Designing a minibinder against a DUF86 domain-containing protein

The target is a DUF86 domain-containing protein from unclassified Nitrospinota, or possibly one domain of it: MIQREIIENKLRLLLGYLSELKDFLEITYEDYLSSNKNKRTIERLIELIVECGSDISGDILSLLNGTAPESYYKSFSLLGEKGVFEKDFALGLAKYGGLRNRIAHEYGSYKDEIVYSQIKPLYKDFQRFYKAVTIYLKSLKDE

The starting design is a helical minibinder of 64 residues: DPSLEEELLDLMLEVIDAGFSPAVEAKLRRWLEANGGDLSPDMLRAAEEFFKFVERFRARRRSQ

Backbone model:
Amino acid sequence: MIQREIIENKLRLLLGYLSELKDFLEITYEDYLSSNKNKRTIERLIELIVECGSDISGDILSLLNGTAPESYYKSFSLLGEKGVFEKDFALGLAKYGGLRNRIAHEYGSYKDEIVYSQIKPLYKDFQRFYKAVTIYLKSLKDE
Amino acid sequence: DPSLEEELLDLMLEVIDAGFSPAVEAKLRRWLEANGGDLSPDMLRAAEEFFKFVERFRARRRSQ
Repeated sequence: MIQREIIENKLRLLLGYLSELKDFLEITYEDYLSSNKNKRTIERLIELIVECGSDISGDILSLLNGTAPESYYKSFSLLGEKGVFEKDFALGLAKYGGLRNRIAHEYGSYKDEIVYSQIKPLYKDFQRFYKAVTIYLKSLKDE
Repeated sequence: DPSLEEELLDLMLEVIDAGFSPAVEAKLRRWLEANGGDLSPDMLRAAEEFFKFVERFRARRRSQ
């Protein structure tokens, strides 16, 4: 009960981050590069979304197995193993751990190009994550 | 009904995709009037929490 309420609250936080990122989905690369404020906002939103999704995934795994993995890759990929969503989708989510690490540790135009290219697919992927996890969490209560 | 749960979640995401358009929110409310009786209590609570989320998000944007 209490652990599921924590996960549900994090799902609401995730929706909030996605709603903020929505404002930037039509941003051009030129606009992305020309505004340090927008760039930092988008990068922070991506970090928050990936971290929140990983935290939710770890909480679900802890609920099921009593322990949570320490890496973003394992958090997402193991939900695929548990059948929350298809394994290929889970592996795609796990790759966003690499994107989050690039934001935290890299600088310059190469990183900017990679981050910009991921705004739209990340938005769509984490909407799918939200839906699948919400349905999965409700199915556990039916037991 | 699992298909109704997916429809509800799709409509919630549609409200977000439409930038919280009142017309799309009204579409969700009409859907709930027609289908809410077939939803589990947990999914009805999720819908209620979603409307609270919409109000909090709109209020935050007005203050900015």

The site is a helical surface of the target, with Arg12, Leu15, Gly16, Ser19, Glu20, Lys22 and Asp23 along one stretch and Tyr123, Gln127, Tyr130, Lys131, Thr134, Ile135 and Lys138 along another. The binder faces it with helices 1 and 3. All structures and outcomes here are inferred from computer predictions, not measured. Each round mutates the best binder so far, called the parent sequence, and is judged against it.

Round 1. What does tyrosine in place of Ile16 do in helix 1? Result: It is expected to hurt badly. Ile16 rests against the target's Leu15 and Ser19, whereas the variant has no reliable bound position. The larger ring probably lacks room here, and isoleucine stays.

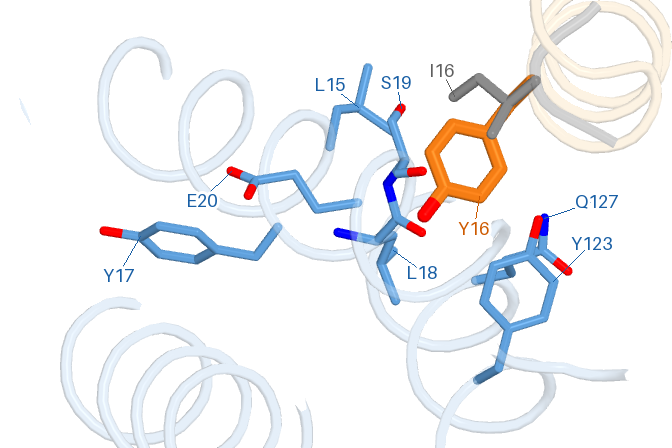
Tyrosine in place of Ile16, overlaid on the parent's pose near Leu15 and Ser19, with the old side chain gray, the new one orange and target residues blue. In every panel, a dashed line is a polar contact in that particular model; some don't hold up in repeat predictions, and the text doesn't count them.

Round 2. How does leucine in place of Met12, also in helix 1, fare? Result: This mutation is predicted to be harmful. Both side chains only graze the target's Tyr130, so the contacts do not explain the loss. Methionine is retained.

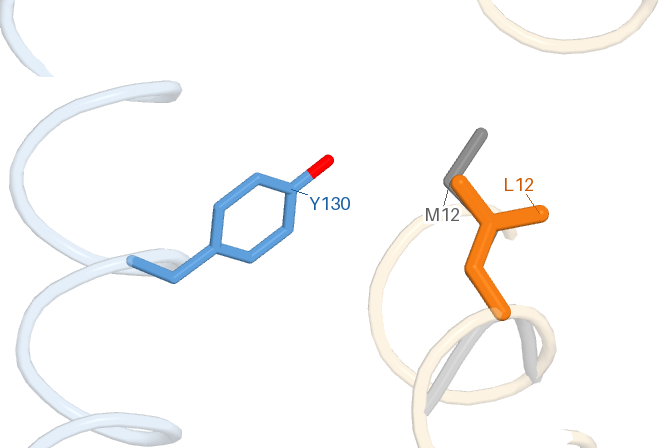
Leucine in place of Met12, with the target's Tyr130.

Round 3. What happens with glutamate in place of Asp17 in helix 1? Result: The change is predicted to be very harmful. Asp17 hydrogen-bonds to the target's Tyr123 and Gln127 and makes a backbone hydrogen bond to Lys22. With glutamate, the binder cannot be placed with confidence. The charge is the same, so the extra carbon may push the carboxylate past its partners. Aspartate remains.

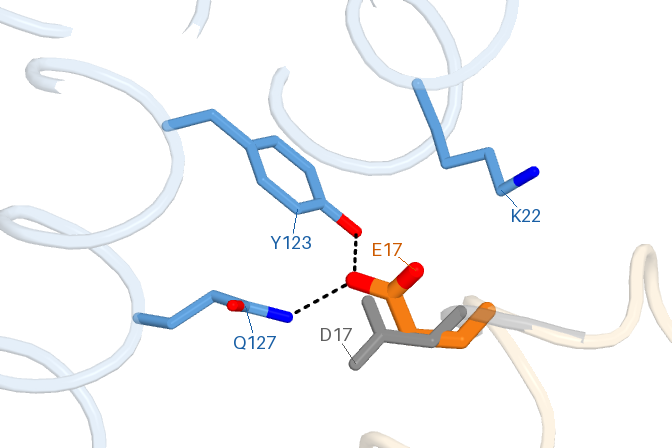
Glutamate in place of Asp17, with the target's Lys22, Tyr123 and Gln127.

Round 4. What about lysine in place of Glu6, early in helix 1? Result: Expect this to hurt greatly. Glu6 lies against the target's Lys131 and Ile135, and the lysine variant yields no dependable model of the complex. A positive charge beside Lys131 is a plausible cause. The parent sequence is unchanged.

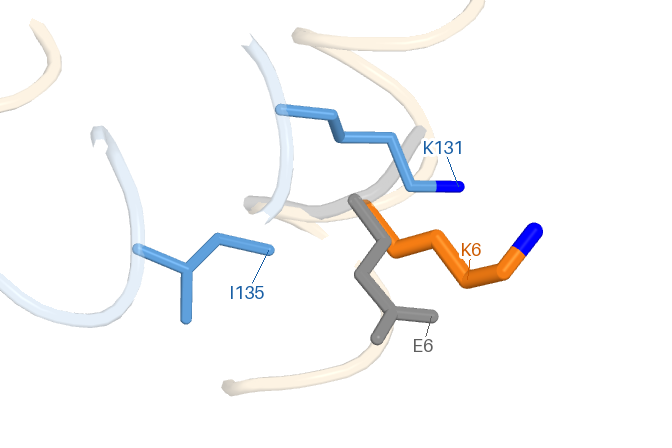
Lysine in place of Glu6, overlaid on the parent's pose beside the target's Lys131 and Ile135.

Round 5. What follows from phenylalanine in place of Leu13, midway along helix 1? Result: It is expected to help. Leucine packs against the target's Gln127, while phenylalanine also reaches Leu15, Tyr130 and Lys131. The ring seems to fill space that leucine leaves open, covering nonpolar surface on both stretches of the site. This variant becomes the parent sequence.

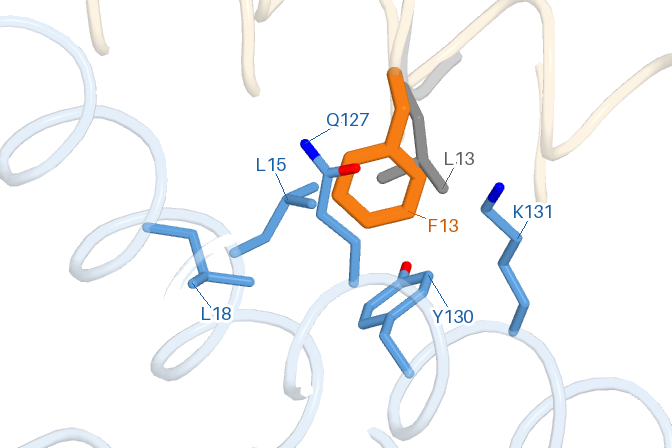
Phenylalanine in place of Leu13, among the target's Leu15, Leu18, Gln127, Tyr130 and Lys131.

Round 6. How does the binder respond to phenylalanine in place of Glu6 together with tyrosine in place of Glu49, in helix 3? Result: The pair is predicted to be harmless, with no gain. In the current parent Glu6 just brushes the target's Ile135, and phenylalanine does likewise. Tyr49 leans on the target's Arg12, which glutamate scarcely reached. Both positions appear peripheral, and neither mutation is kept.

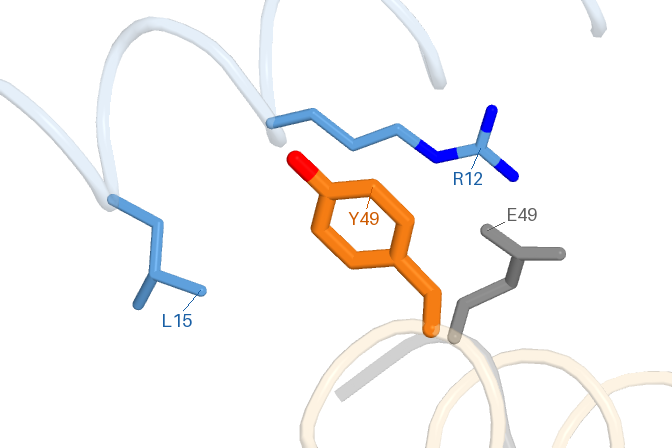
Tyrosine in place of Glu49, with the target's Arg12 and Leu15.

Round 7. What comes of lysine in place of Met43 and tyrosine in place of Phe57, both in helix 3? Result: Together they are expected to hurt severely. Lys43 still lies along the target's Lys138, but brings like charges together. Tyr57 keeps phenylalanine's contact with the target's Ser19 and loses the one with Glu20. Either mutation could be responsible, and both are dropped.

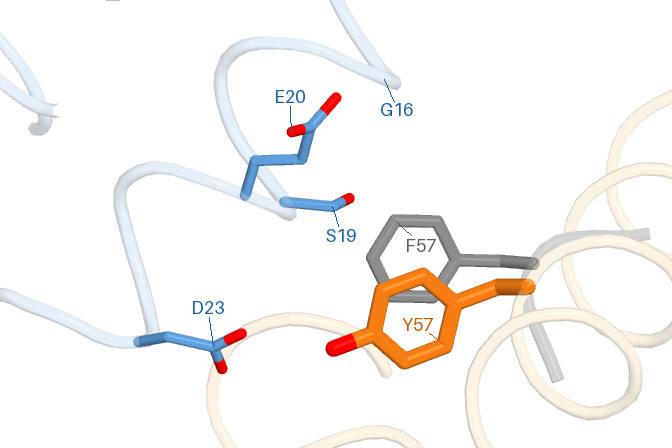
Tyrosine in place of Phe57, with the target's Gly16, Ser19, Glu20 and Asp23.

Round 8. And aspartate in place of Met43, with tyrosine in place of Phe53 in the same helix? Result: This combination is predicted to be highly harmful. Asp43 forms a salt bridge with the target's Lys138. Tyr53 stays on the target's Gly16 but leaves Leu15 to touch and hydrogen-bond to Ser19, while the binder's Phe57 loses Glu20. The new polar bonds may not repay the lost packing, though the two effects cannot be separated. Neither is adopted.

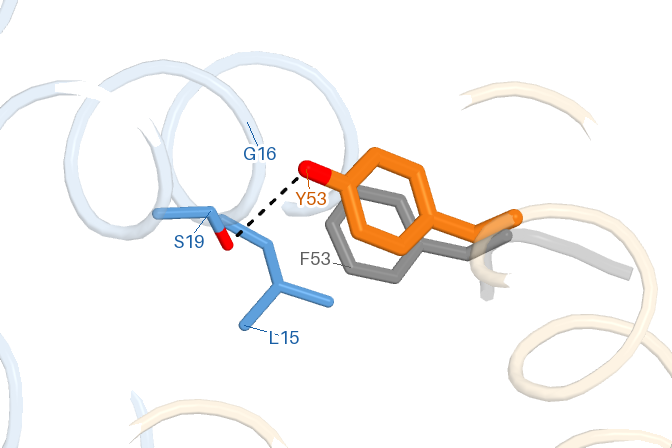
Tyrosine in place of Phe53, with the target's Leu15, Gly16 and Ser19.

Round 9. What is the effect of tyrosine alone in place of Met43? Result: The mutation is predicted to be helpful. Like methionine, tyrosine packs against the target's Lys138, and its flat ring may offer a better surface for the lysine's long chain. The binder's Asp42 stops packing on the target's Lys141, and its Arg45 no longer sits near that like charge, which may also contribute. Tyr43 joins the parent sequence.

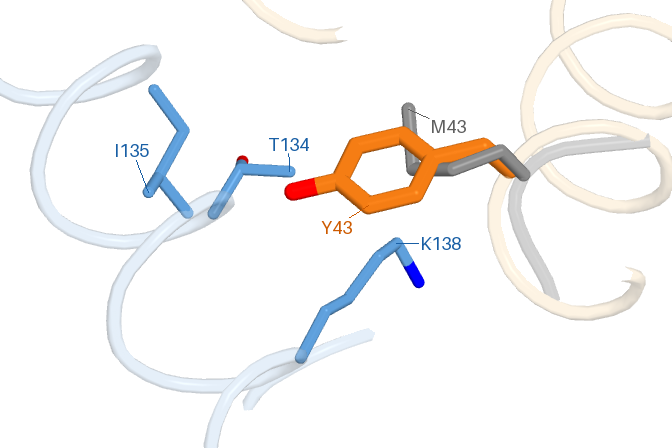
Tyrosine in place of Met43, with the target's Thr134, Ile135 and Lys138.

Round 10. What does glutamate in place of Ala34 do in helix 2? Result: It is expected neither to help nor to hurt. Neither residue has a lasting contact with the target, which presumably leaves the added charge little to act on. Alanine stays.

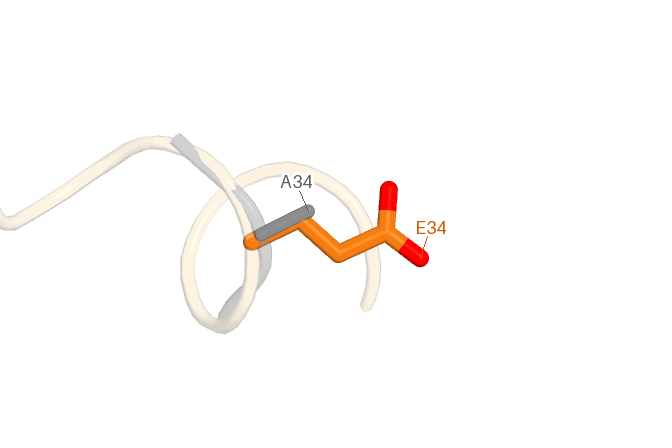
Glutamate in place of Ala34, with no target residue near enough to draw.

Round 11. How does asparagine in place of Tyr43 compare? Result: It is predicted to be very harmful. A hydrogen bond to the target's Lys138 replaces the ring's packing. The binder's Glu5 also gains packing and a salt bridge with Lys138, and its Leu9 reaches the target's Tyr130, yet these do not compensate. Position 43 seems to need a broad packing surface more than a polar bond, so tyrosine is retained.

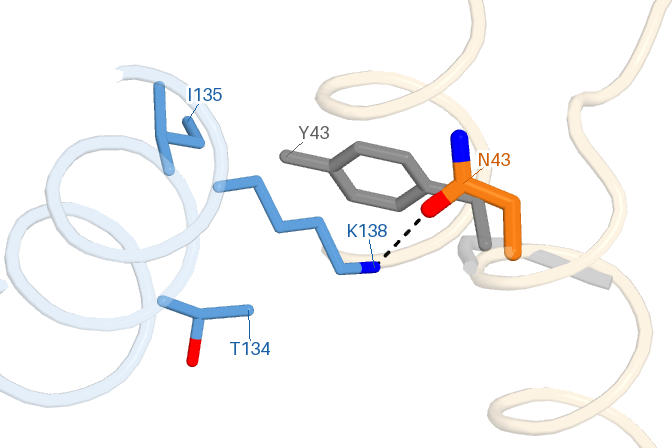
Asparagine in place of Tyr43, with the target's Thr134, Ile135 and Lys138.

Round 12. What happens with aspartate in place of Glu49? Result: The swap is predicted to be harmless. Both acids make only glancing contact with the target's Arg12, so length probably matters little here, unlike at the binder's position 17. The parent keeps glutamate.

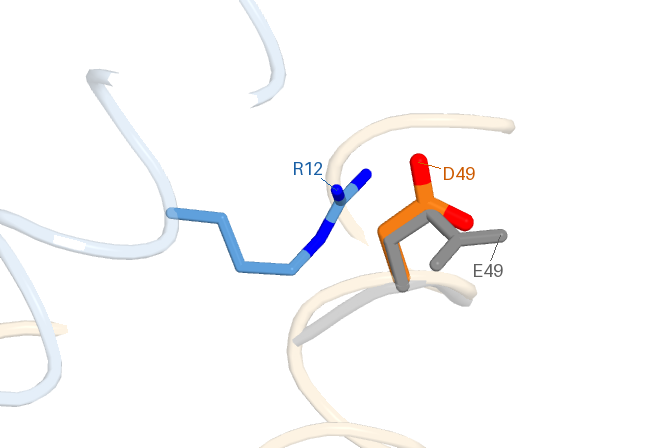
Aspartate in place of Glu49, with the target's Arg12.

Round 13. What about isoleucine in place of Ala18 in helix 1, plus aspartate in place of Arg60 in helix 3? Result: The two together are expected to hurt. Position 18 has no steady target contact either way. Arg60 forms a salt bridge with the target's Glu20, which aspartate cannot make. That loss is the likelier cause, although it is not tested alone. Both mutations are discarded.

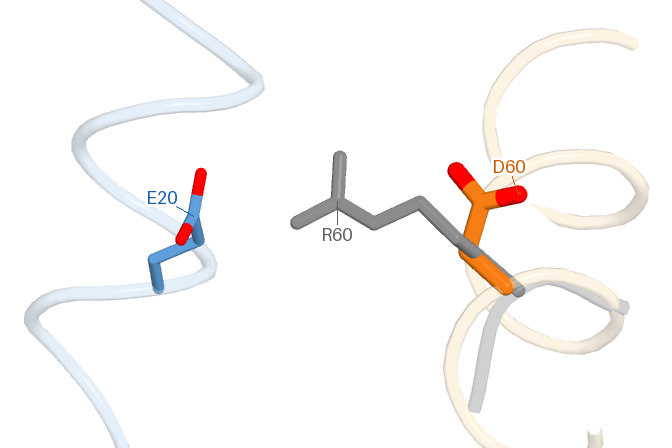
Aspartate in place of Arg60, with the target's Glu20.

Round 14. How does histidine in place of Phe57 fare? Result: It is predicted to be harmless. Phenylalanine lies against the target's Ser19 and Glu20, whereas histidine makes no consistent contact, suggesting that this packing contributes little. With nothing gained, the parent sequence stands.

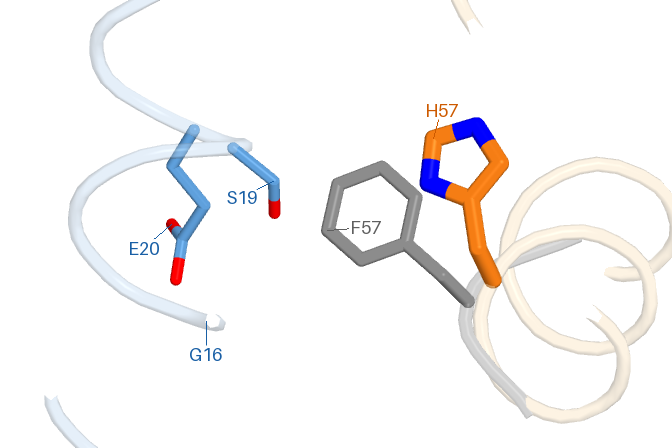
Histidine in place of Phe57, with the target's Gly16, Ser19 and Glu20.

Round 15. What follows from aspartate in place of Arg56 in helix 3? Result: Expect it to make no real difference. Arginine only skims the target's Arg12, and aspartate forms no stable contact, perhaps being too short to profit from its opposite charge. The mutation is not carried forward.

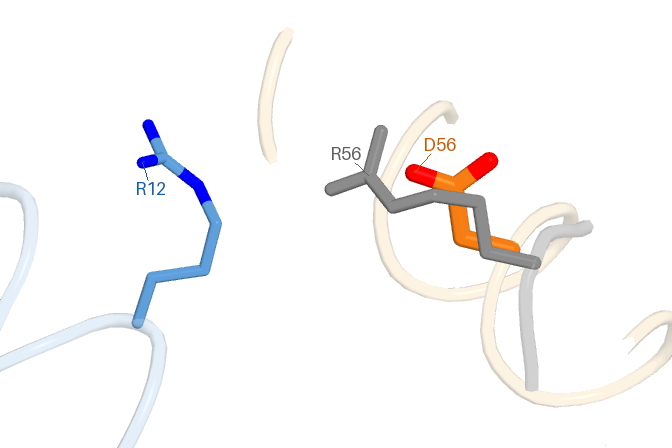
Aspartate in place of Arg56, with the target's Arg12.

Round 16. What comes of arginine in place of Pro22 in helix 2, combined with glutamate in place of Phe57? Result: The pair is expected to help. The binder's position 22 has no steady target contact before or after. Glu57 gives up packing on the target's Glu20 but still touches Ser19 and now hydrogen-bonds to it. The binder's Arg61 adds hydrogen bonds to that serine's side chain and backbone, while its Ile16 and Phe20 lose contact with it. Polar partners may suit Ser19 better, but neither mutation can be credited alone. Both enter the parent sequence.

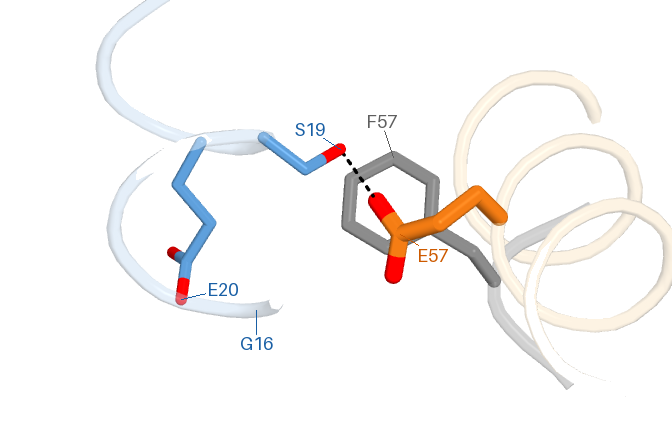
Glutamate in place of Phe57, with the target's Gly16, Ser19 and Glu20.

Round 17. What does leucine in place of Phe51 do in helix 3? Result: This one is predicted to be harmless. Neither side chain engages the target steadily, and both are hydrophobic, which may explain the tolerance. Phenylalanine remains.

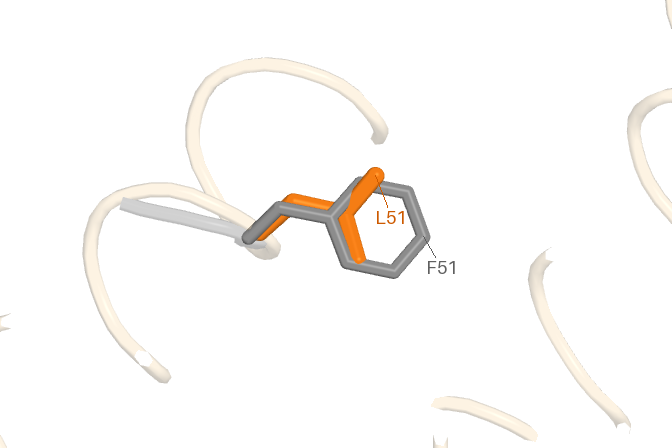
Leucine in place of Phe51, with no target residue close enough to show.

Round 18. How does the binder respond to methionine in place of Phe53? Result: The mutation is expected to hurt. Phenylalanine covers the target's Leu15 and Gly16, while methionine keeps only Leu15. The binder's Ile16 and Phe20 return to the target's Ser19, but Arg61 loses its bond to that serine's side chain and Asp17 its backbone bond to the target's Lys22. Glycine has no side chain, so a flat ring probably fits over it better. Phe53 stays.

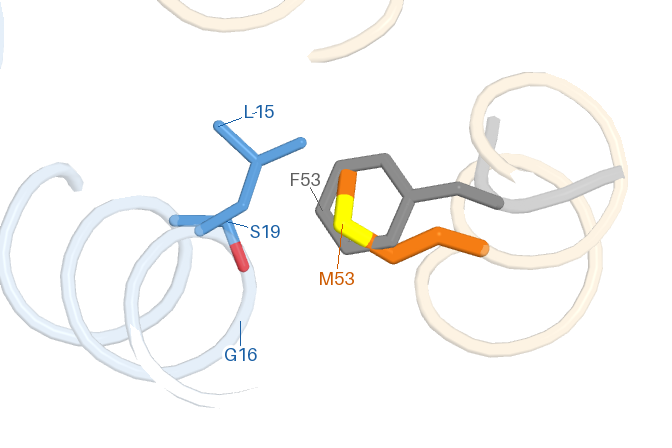
Methionine in place of Phe53, with the target's Leu15, Gly16 and Ser19.

Round 19. And arginine in place of Phe53? Result: It is predicted to be harmful. Arginine touches the target's Leu15 and hydrogen-bonds to the backbone of Arg12, but leaves Gly16. The binder's Phe50 comes off Leu15, and Glu57 and Arg61 lose their bonds to the side chain of the target's Ser19. A flexible, charged residue seems a poor match for this nonpolar patch, and the parent sequence is kept.

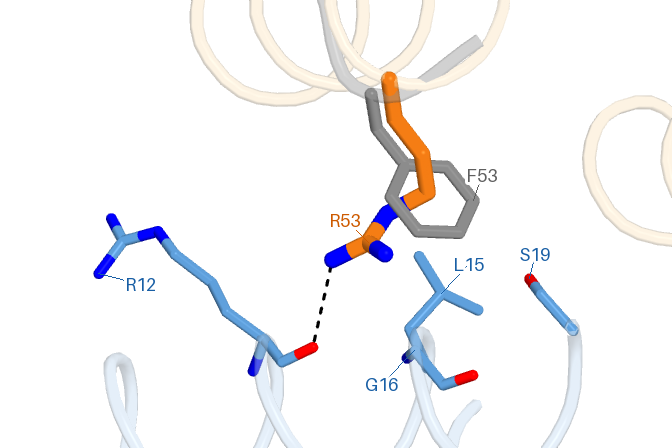
Arginine in place of Phe53, with the target's Arg12, Leu15, Gly16 and Ser19.

The best design overall comes from round 16 and carries Phe13, Arg22, Tyr43 and Glu57. It is predicted to be far better than the start, with a confidently modelled interface: DPSLEEELLDLMFEVIDAGFSRAVEAKLRRWLEANGGDLSPDYLRAAEEFFKFVERERARRRSQ

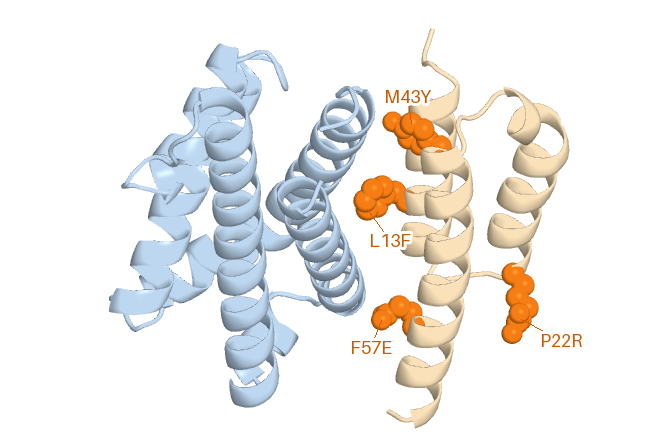
The final complex, with the target pale blue, the binder pale orange and side chains that differ from the start as orange spheres.

The predictions favor a binder that covers the target's Leu15 with well-fitted hydrophobic side chains. These are a compact isoleucine at 16, Phe50, a phenylalanine at 53 that also spans Gly16, and a phenylalanine at 13 that reaches the target's Leu18, Gln127, Tyr130 and Lys131. Further along, the binder's Leu9 rests on Lys131, Thr134 and Ile135, and tyrosine is the best residue tried at 43 for packing against the target's Lys138.

Among polar contacts, they favor the short aspartate at 17 for the target's Tyr123 and Gln127. Glu57, introduced together with Arg22, joins the binder's Arg61 in bonding to the target's Ser19. In the final model, the binder's Asp10, Asp42, Glu49 and Arg61 form salt bridges with the target's Lys131, Arg4, Arg12 and Asp23, respectively. The mutations tried at 34, 49, 51 and 56 make little predicted difference.

The predictions argue against tyrosine at 16, glutamate at 17, lysine at 6, leucine at 12 and, less certainly, an acid at 60. Also avoid trading the rings at 43 and 53 for small polar or flexible side chains, since a new hydrogen bond at either position does not appear to make up for the lost packing.